# Reading an S1 Domain Surface, One Replacement at a Time

Target, an S1 motif domain-containing protein from the Parcubacteria group (possibly one domain of it): MGDDVDGEVTGIVDFGLFLKIEEGLEGLVHISEMDWSLVENPRLLFKVNEKLKARIIEIKDGKISLSIKALKDNPWKDADKKYSKDQKVDAVIIKYNKHGALASIEEGVAGLVHVSEFGTDDKLRATLELGKKYPFTITLFDPKEQKMALTYGEGK

Starting binder, a 67-residue minibinder: SRRMKEELERLYEEMERAYEEGNFEEYRRVKKELFSAEVEALFEGYYSGDEELLRFMKERYEPAFFN

The two are predicted to dock like this:
């Protein structure tokens, strides 16, 4: 556990990829462990037979879980030195879900703008367009849990 | 399989409830349990060829707004 291994991609599914670590031994990289930034389609990032390094993060019932993002710099580490509650930030809208919009303040650090602020999903999407940058105020910042919430505007 | 789908569904619902209630300690605990259950289901679905299980997971996956 915590060991870094070399592997070769043997399969890619929508939510993960499988690595052969040695003959007869394969592990899985769950999609959430591929990058600190959002990964939507693993097939755009990886290919079968590609050679990769990954870290073992869990072994349970003979099943090996691997992490590629564990080998990358953690953008949340020391983030409390850069960001705090009530701080004004600019962020780019990168995705919508049923709770609202995901807005990124830097690569690998994103937070939720809740739909209730706009009343409906339609109003949220009309106000905050995908791919565009807007001003926000941080209303919750918990880098230990990698969690952030944002309110649209400068917090007046 | 059916047992794995039921367990995943329960965990998704518990995670959503904890998030909506602002109980982030419970949210974090359920999320860890969900990760392990998803790993197990991915191994089972991939090696046994259970396409229905994999599709079920795809329909339920919510990109991490909170990691």

## The site

S1 domains are best known as RNA-binding folds. The surface used here has a greasy patch, built from the target's Phe15, Phe18, Leu28 and Ile31, and a more polar edge that includes Lys95, Lys98, His99 and Lys147. The binder lays helix 2 across the patch, while helix 1 and the C-terminal tail reach toward the edge.

All structures and outcomes here are computed, not measured. Each round tests one or two replacements on the parent, the best design so far. Replacements are carried forward only if they score above it; otherwise the parent stands.

## The C-terminal tail

Round 1: what does a hydroxyl do near the chain's end? The replacement is Phe65Tyr. In the parent, Phe65 packs against the target's Asn97, Leu102 and Leu112.

Result: it is predicted to be tolerated, with no clear change. Tyr65 swaps those three contacts for His99. The more polar ring may simply suit the polar edge about as well as the old one suited its neighbors.

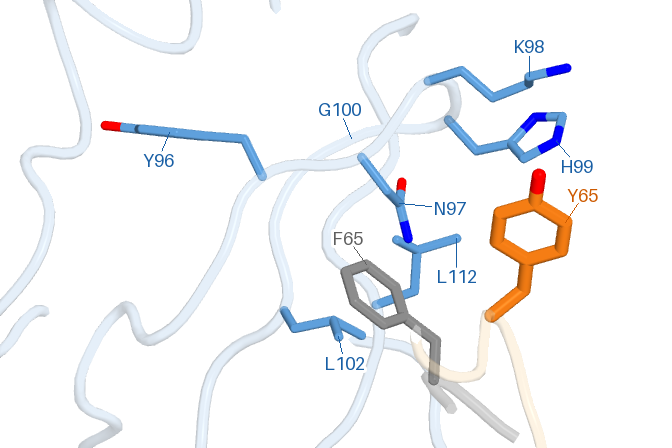
Close-up of Phe65Tyr, with the old side chain gray, the new one orange and target residues including Asn97, His99, Leu102 and Leu112 blue. The close-ups each come from a single predicted structure, whose polar contacts are dashed; only those that persist from model to model count as bonds in the text.

## Helix 2 and neighboring helix 3

Round 2: can the patch take a larger aromatic ring while a nearby acid is trimmed? The replacements are Glu38Ser + Phe43Trp. Glu38 hydrogen-bonds to the target's His30, and Phe43 sits on Phe18, Gly27, Leu28 and Lys63.

Result: the pair scores far below the parent. Trp43 keeps every contact of Phe43 and adds Glu26, but Ser38 hardly reaches His30. Losing that polar contact may contribute, as may the bulk of tryptophan; the pair cannot separate them.

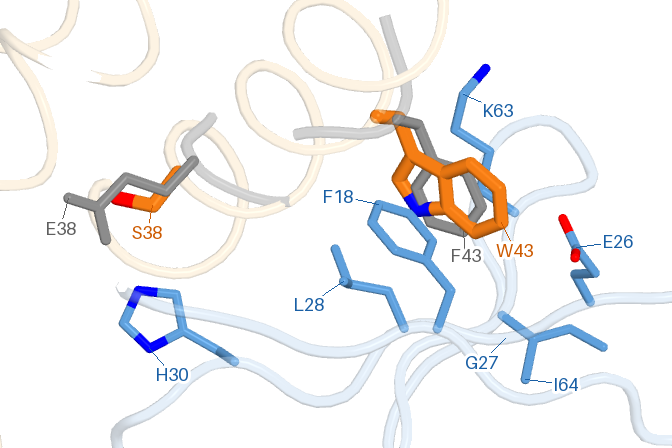
Close-up of Phe43Trp + Glu38Ser, with target residues including Phe18, Glu26, Leu28, His30 and Lys63.

Round 3: how much do a small polar residue and a charge matter at the edges of the patch? The replacements are Ser36Pro + Lys58Gln. Ser36, on helix 2, hydrogen-bonds to the target's Glu58; Lys58, on helix 3, packs on Asp14 and Phe15 and forms a salt bridge with Asp14.

Result: the calculation disfavors the pair. Gln58 still packs on both residues and hydrogen-bonds to Asp14, but it has no charge to offer, and Pro36 makes little contact with Glu58. Proline also tends to disrupt a helix, so either replacement could be to blame.

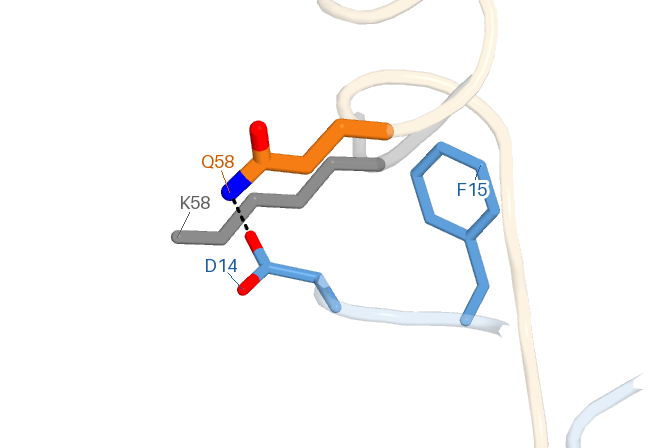
Close-up of Lys58Gln, with target residues Asp14 and Phe15.

Round 4: does the center of helix 2 need aromatic rings? The replacements are Phe43Asn + Tyr46Lys. Phe43 covers Phe18, Gly27, Leu28 and Lys63 of the target, and Tyr46 covers Gly11, Val13 and Phe18.

Result: together they are predicted to be severely damaging. Asn43 retains only Lys63, and Lys46 only Phe18. A polar and a charged side chain probably make poor substitutes for rings on a greasy surface, though the two effects are not separated.

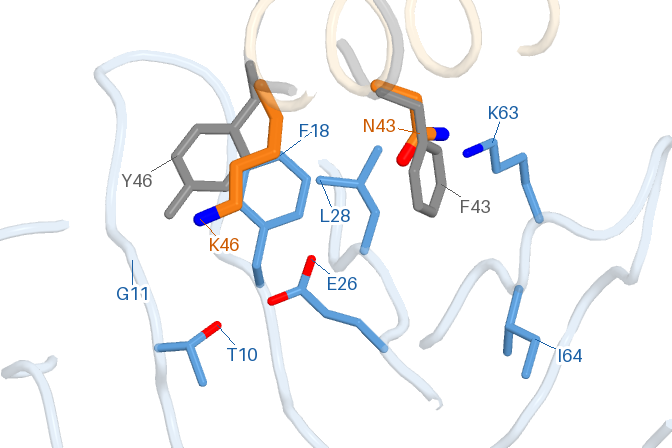
Close-up of Phe43Asn + Tyr46Lys, with target residues including Gly11, Phe18, Leu28 and Lys63.

## The final loop

Round 5: what happens when the loop after helix 3 trades an aromatic for an aliphatic and gains a polar side chain? The replacements are Tyr61Leu + Ala64Asn. Tyr61 packs on the target's Phe15 and Ile31, while Ala64 has no steady contact.

Result: the pair scores above the parent, and both replacements are carried forward. Leu61 keeps Phe15 but loses Ile31. Asn64 packs on Leu38 and hydrogen-bonds to the backbone of Val39, a polar contact alanine's side chain cannot make. That may help, but credit stays with the pair.

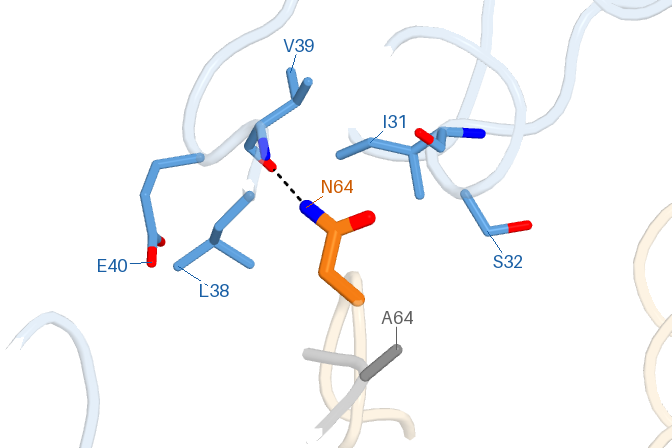
Close-up of Ala64Asn, with target residues including Ile31, Leu38 and Val39.

## The aromatic face of helix 2

Round 6: with the new loop in place, does the patch accept a different split of bulk? The replacements are Phe43Trp + Tyr46Leu. Phe43 now touches Phe18, Gly27, Leu28, Lys63 and Ile64 of the target; Tyr46 packs on Gly11, Val13 and Phe18 and hydrogen-bonds to the backbone of Thr10.

Result: the pair is expected to hurt badly. Trp43 keeps most of its contacts and gains Glu26, but Leu46 holds only Phe18. Leucine cannot replace tyrosine's hydrogen bond, a plausible part of the loss, though Trp43 may share the blame.

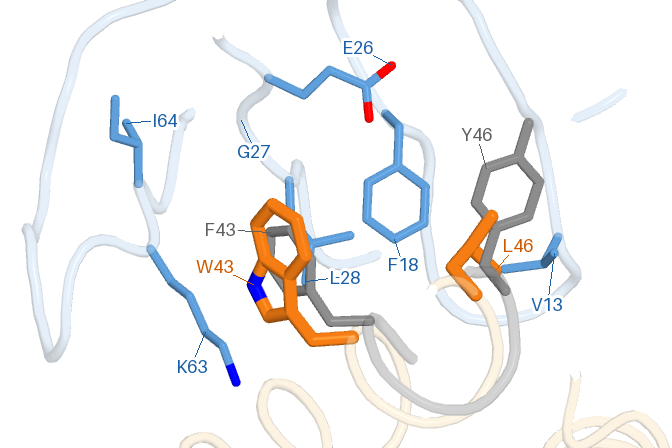
Close-up of Phe43Trp + Tyr46Leu, with target residues including Val13, Phe18, Glu26, Leu28 and Lys63.

Round 7: are the outer contacts of helices 2 and 3 replaceable? The replacements are Tyr47His + Met57Leu. Tyr47 packs on the target's Phe18 and Glu26 and hydrogen-bonds to Glu26; Met57 packs on Phe15.

Result: the score is about level with the parent. His47 keeps the hydrogen bond to Glu26 but not the packing, and Leu57 has little hold on Phe15. Histidine's ability to hydrogen-bond may be enough to preserve what matters here.

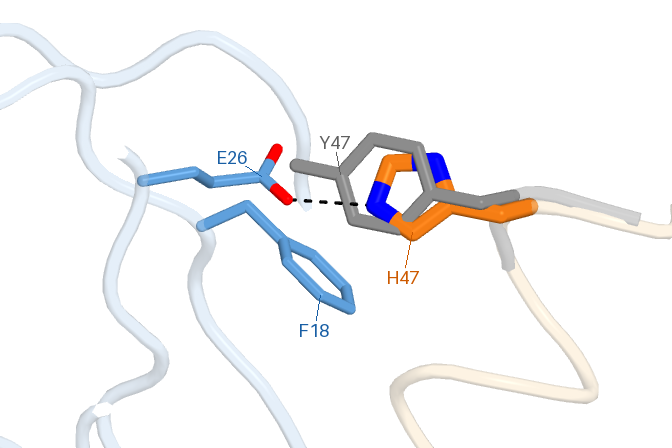
Close-up of Tyr47His, with target residues Phe18 and Glu26.

## Helix 1 and the tail, around Lys98 and His99

Round 8: does a shorter acid work on helix 1, alongside an added hydroxyl on helix 2? The replacements are Glu16Asp + Phe24Tyr. Glu16 packs on the target's Lys98 and hydrogen-bonds to His99; Phe24 packs on Lys147.

Result: the pair is predicted to be tolerated, neither better nor worse. Asp16 contacts both residues and forms a salt bridge with Lys98, while Tyr24 stays on Lys147. Keeping the negative charge opposite a lysine likely matters more than its exact reach.

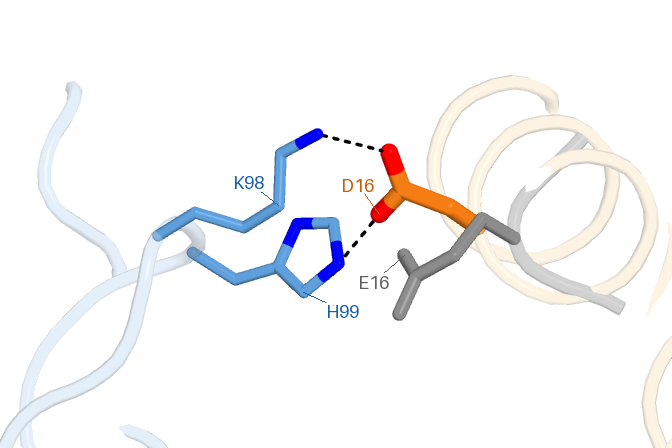
Close-up of Glu16Asp, with target residues Lys98 and His99.

Round 9: can the tail use a charge where it has a proline? The replacement is Pro63Glu. Pro63 packs on the target's Phe15 and Ile31.

Result: it scores below the parent. Glu63 turns up beside Lys98 instead, giving up both greasy contacts. An attraction to lysine probably does not repay that loss.

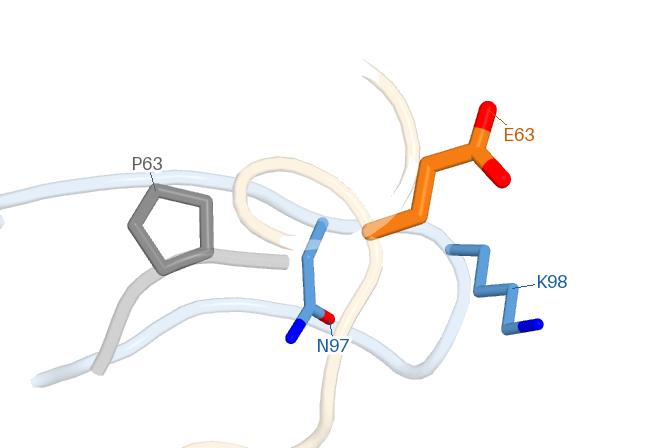
Close-up of Pro63Glu, with the old binder laid onto the new pose and target residues Asn97 and Lys98.

Round 10: what if polar groups are removed from helix 1 and the loop at once? The replacements are Glu16Leu + Asn64Ala. Glu16 contacts Lys98 and His99 of the target; Asn64 packs on Leu38 and hydrogen-bonds to Val39's backbone.

Result: the calculation disfavors the pair. Leu16 only grazes His99, and Ala64 has just faint contact with Ile31, Leu38 and Val39. Both lost polar groups could contribute.

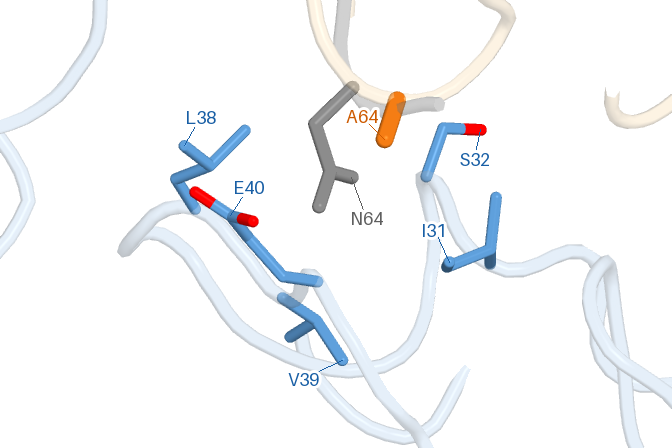
Close-up of Asn64Ala, with target residues including Ile31, Leu38 and Val39.

Round 11: can an aromatic stand in for another helix 1 acid, with a smaller polar residue in the loop? The replacements are Glu20Tyr + Asn64Thr. Glu20 forms a salt bridge with the target's Lys98 and packs on His99; Asn64 has the same contacts as before.

Result: together they are expected to hurt. Tyr20 packs on and hydrogen-bonds to His99, but cannot supply the lost charge for Lys98. Thr64 no longer holds Leu38 or Val39, so the cause remains shared.

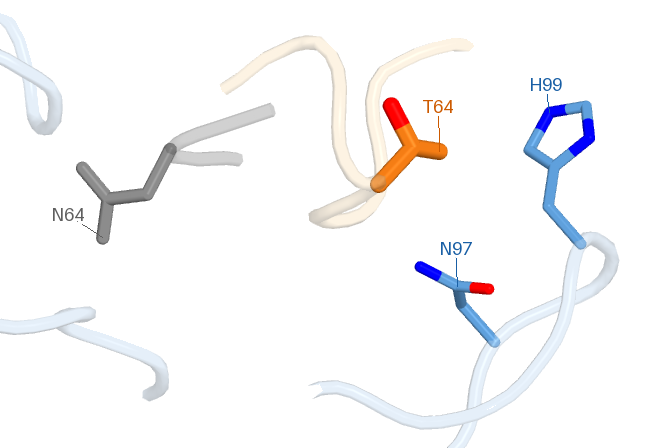
Close-up of Asn64Thr, with the old binder laid onto the new pose and target residues Asn97 and His99.

Round 12: what does the helix 1 replacement do by itself? This is Glu16Leu alone, again starting from a glutamate that packs on Lys98 and hydrogen-bonds to His99 of the target.

Result: it is predicted to be damaging on its own. Leu16 packs on His99 but loses Lys98. A greasy side chain offers neither charge nor hydrogen bond here, which fits the tolerance of aspartate in round 8.

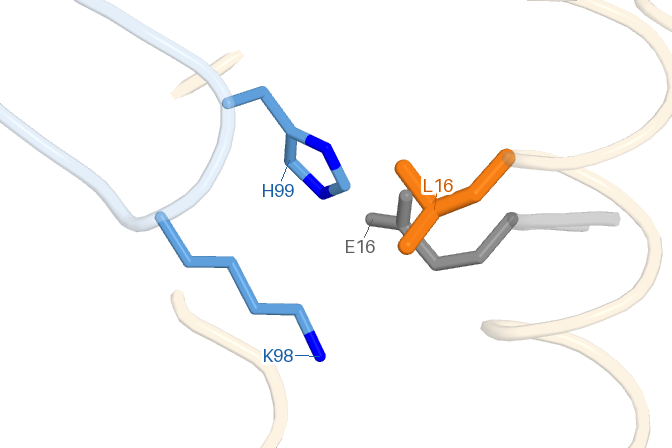
Close-up of Glu16Leu, with target residues Lys98 and His99.

Round 13: does the charged tail fare differently with a hydroxyl nearby? The replacements are Pro63Glu + Phe66Tyr. Pro63 packs on the target's Phe15 and Ile31, while Phe66 has only slight contact with Asn97 and Leu102.

Result: the pair scores below the parent. Tyr66 finds His30 and Ser32, yet Glu63 makes little contact with anything. The loss of proline's greasy packing is again a likely factor; Phe66Tyr's own effect is unknown.

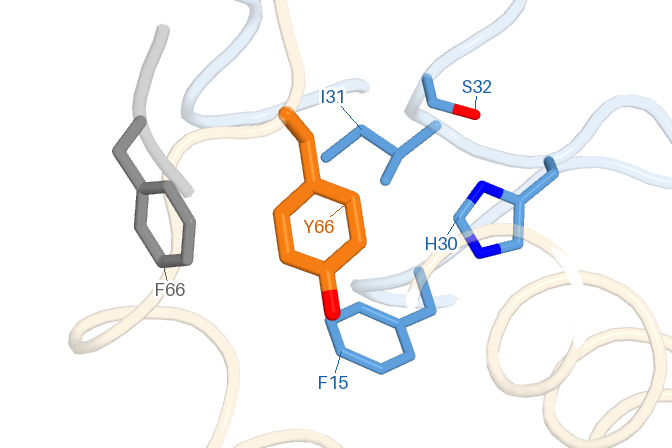
Close-up of Phe66Tyr, with the old binder laid onto the new pose and target residues Phe15, His30, Ile31 and Ser32.

## Helix 2 and the tail once more

Round 14: does a hydroxyl suit the helix 2 position near His30? The replacement is Phe35Tyr. Phe35 packs on the target's His30, Glu33 and Ile57.

Result: it is predicted to be advantageous, and Tyr35 joins the parent. Tyr35 itself packs only on His30, so its own contacts do not explain the gain. Elsewhere, the binder's Glu40 forms a salt bridge with the target's Lys63, which may contribute.

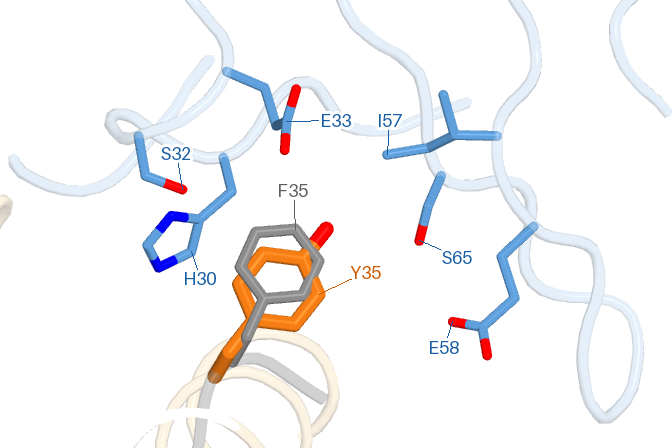
Close-up of Phe35Tyr, with target residues including His30, Glu33, Ile57 and Glu58.

Round 15: would a hydroxyl also suit the patch, with a shorter acid in the tail? The replacements are Phe43Tyr + Glu62Asp. Phe43 packs on Phe18, Leu28 and Lys63 of the target; Glu62 packs on Lys95 and forms a salt bridge with it.

Result: the pair is disfavored by the calculation. Tyr43 keeps its packing and adds a hydrogen bond to Ile64's backbone, and Asp62 keeps the salt bridge. Local contacts therefore explain little, though the binder's Tyr19 does lose His99 and Leu112.

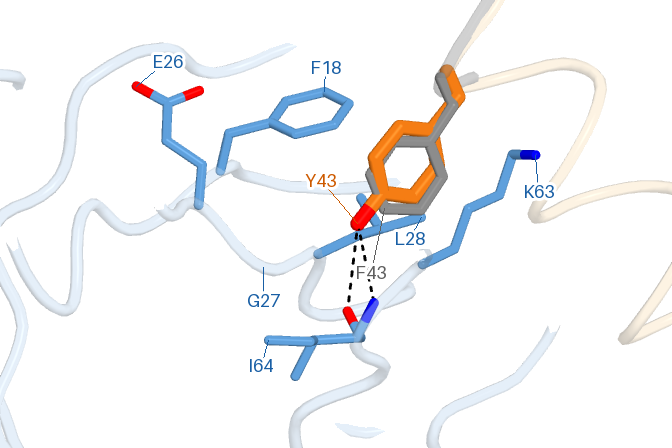
Close-up of Phe43Tyr, with target residues including Phe18, Leu28, Lys63 and Ile64.

Round 16: does the newer parent change the answer for a charge in the tail? The replacement is Pro63Glu alone, and Pro63 still packs on the target's Phe15 and Ile31.

Result: it scores far below the parent. Glu63 comes only loosely near Lys98, and contacts made by the binder's Tyr19, Asn64 and Asn67 disappear too. A charged side chain is probably a poor match for this greasy spot.

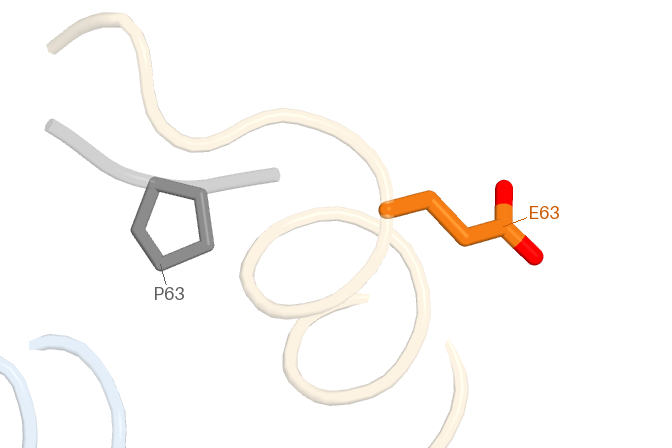
Close-up of Pro63Glu, with the old binder laid onto the new pose and no target residue close enough to be drawn.

## The final design

The best design is the parent from round 14, which carries Tyr61Leu + Ala64Asn + Phe35Tyr and is predicted to be better than the start.

Final binder: SRRMKEELERLYEEMERAYEEGNFEEYRRVKKELYSAEVEALFEGYYSGDEELLRFMKERLEPNFFN

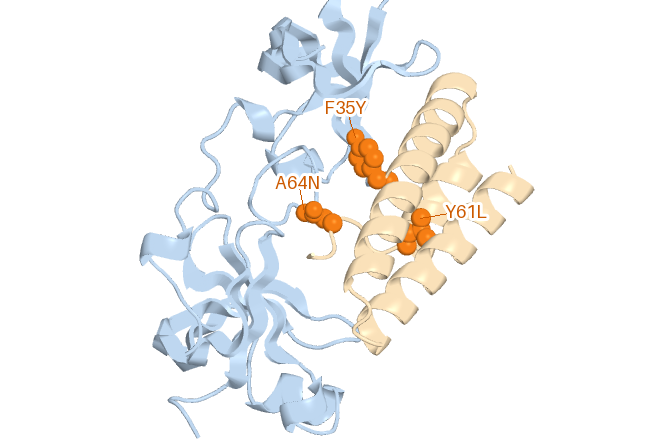
The whole final complex, with the target pale blue, the binder pale orange and the side chains that differ from the start shown as orange spheres.

## What this target wants from a binder

The predictions favor aromatic side chains at the center of helix 2, where Phe43 and Tyr46 cover the target's Phe18 and its surroundings. Tryptophan, asparagine and tyrosine all fail at position 43, as do lysine and leucine at 46, but always in pairs, so the individual penalties are uncertain. Keeping the contacts of Phe43 is evidently not enough. Nearby, Tyr35 is favored over phenylalanine on its own evidence.

On helix 1, position 16 calls for an acid facing Lys98 and His99: leucine fails alone, while aspartate is tolerated alongside Phe24Tyr. In the tail, Pro63 should stay compact and greasy against Phe15 and Ile31, since glutamate fails there in two different parents. Leu61 with Asn64 is favored as a pair.

Some places look more forgiving. Tyrosine is tolerated at 65, and histidine at 47 alongside Met57Leu. The predictions advise against putting charge on the greasy patch, stripping the acid from position 16, or assuming that an extra contact means a better binder.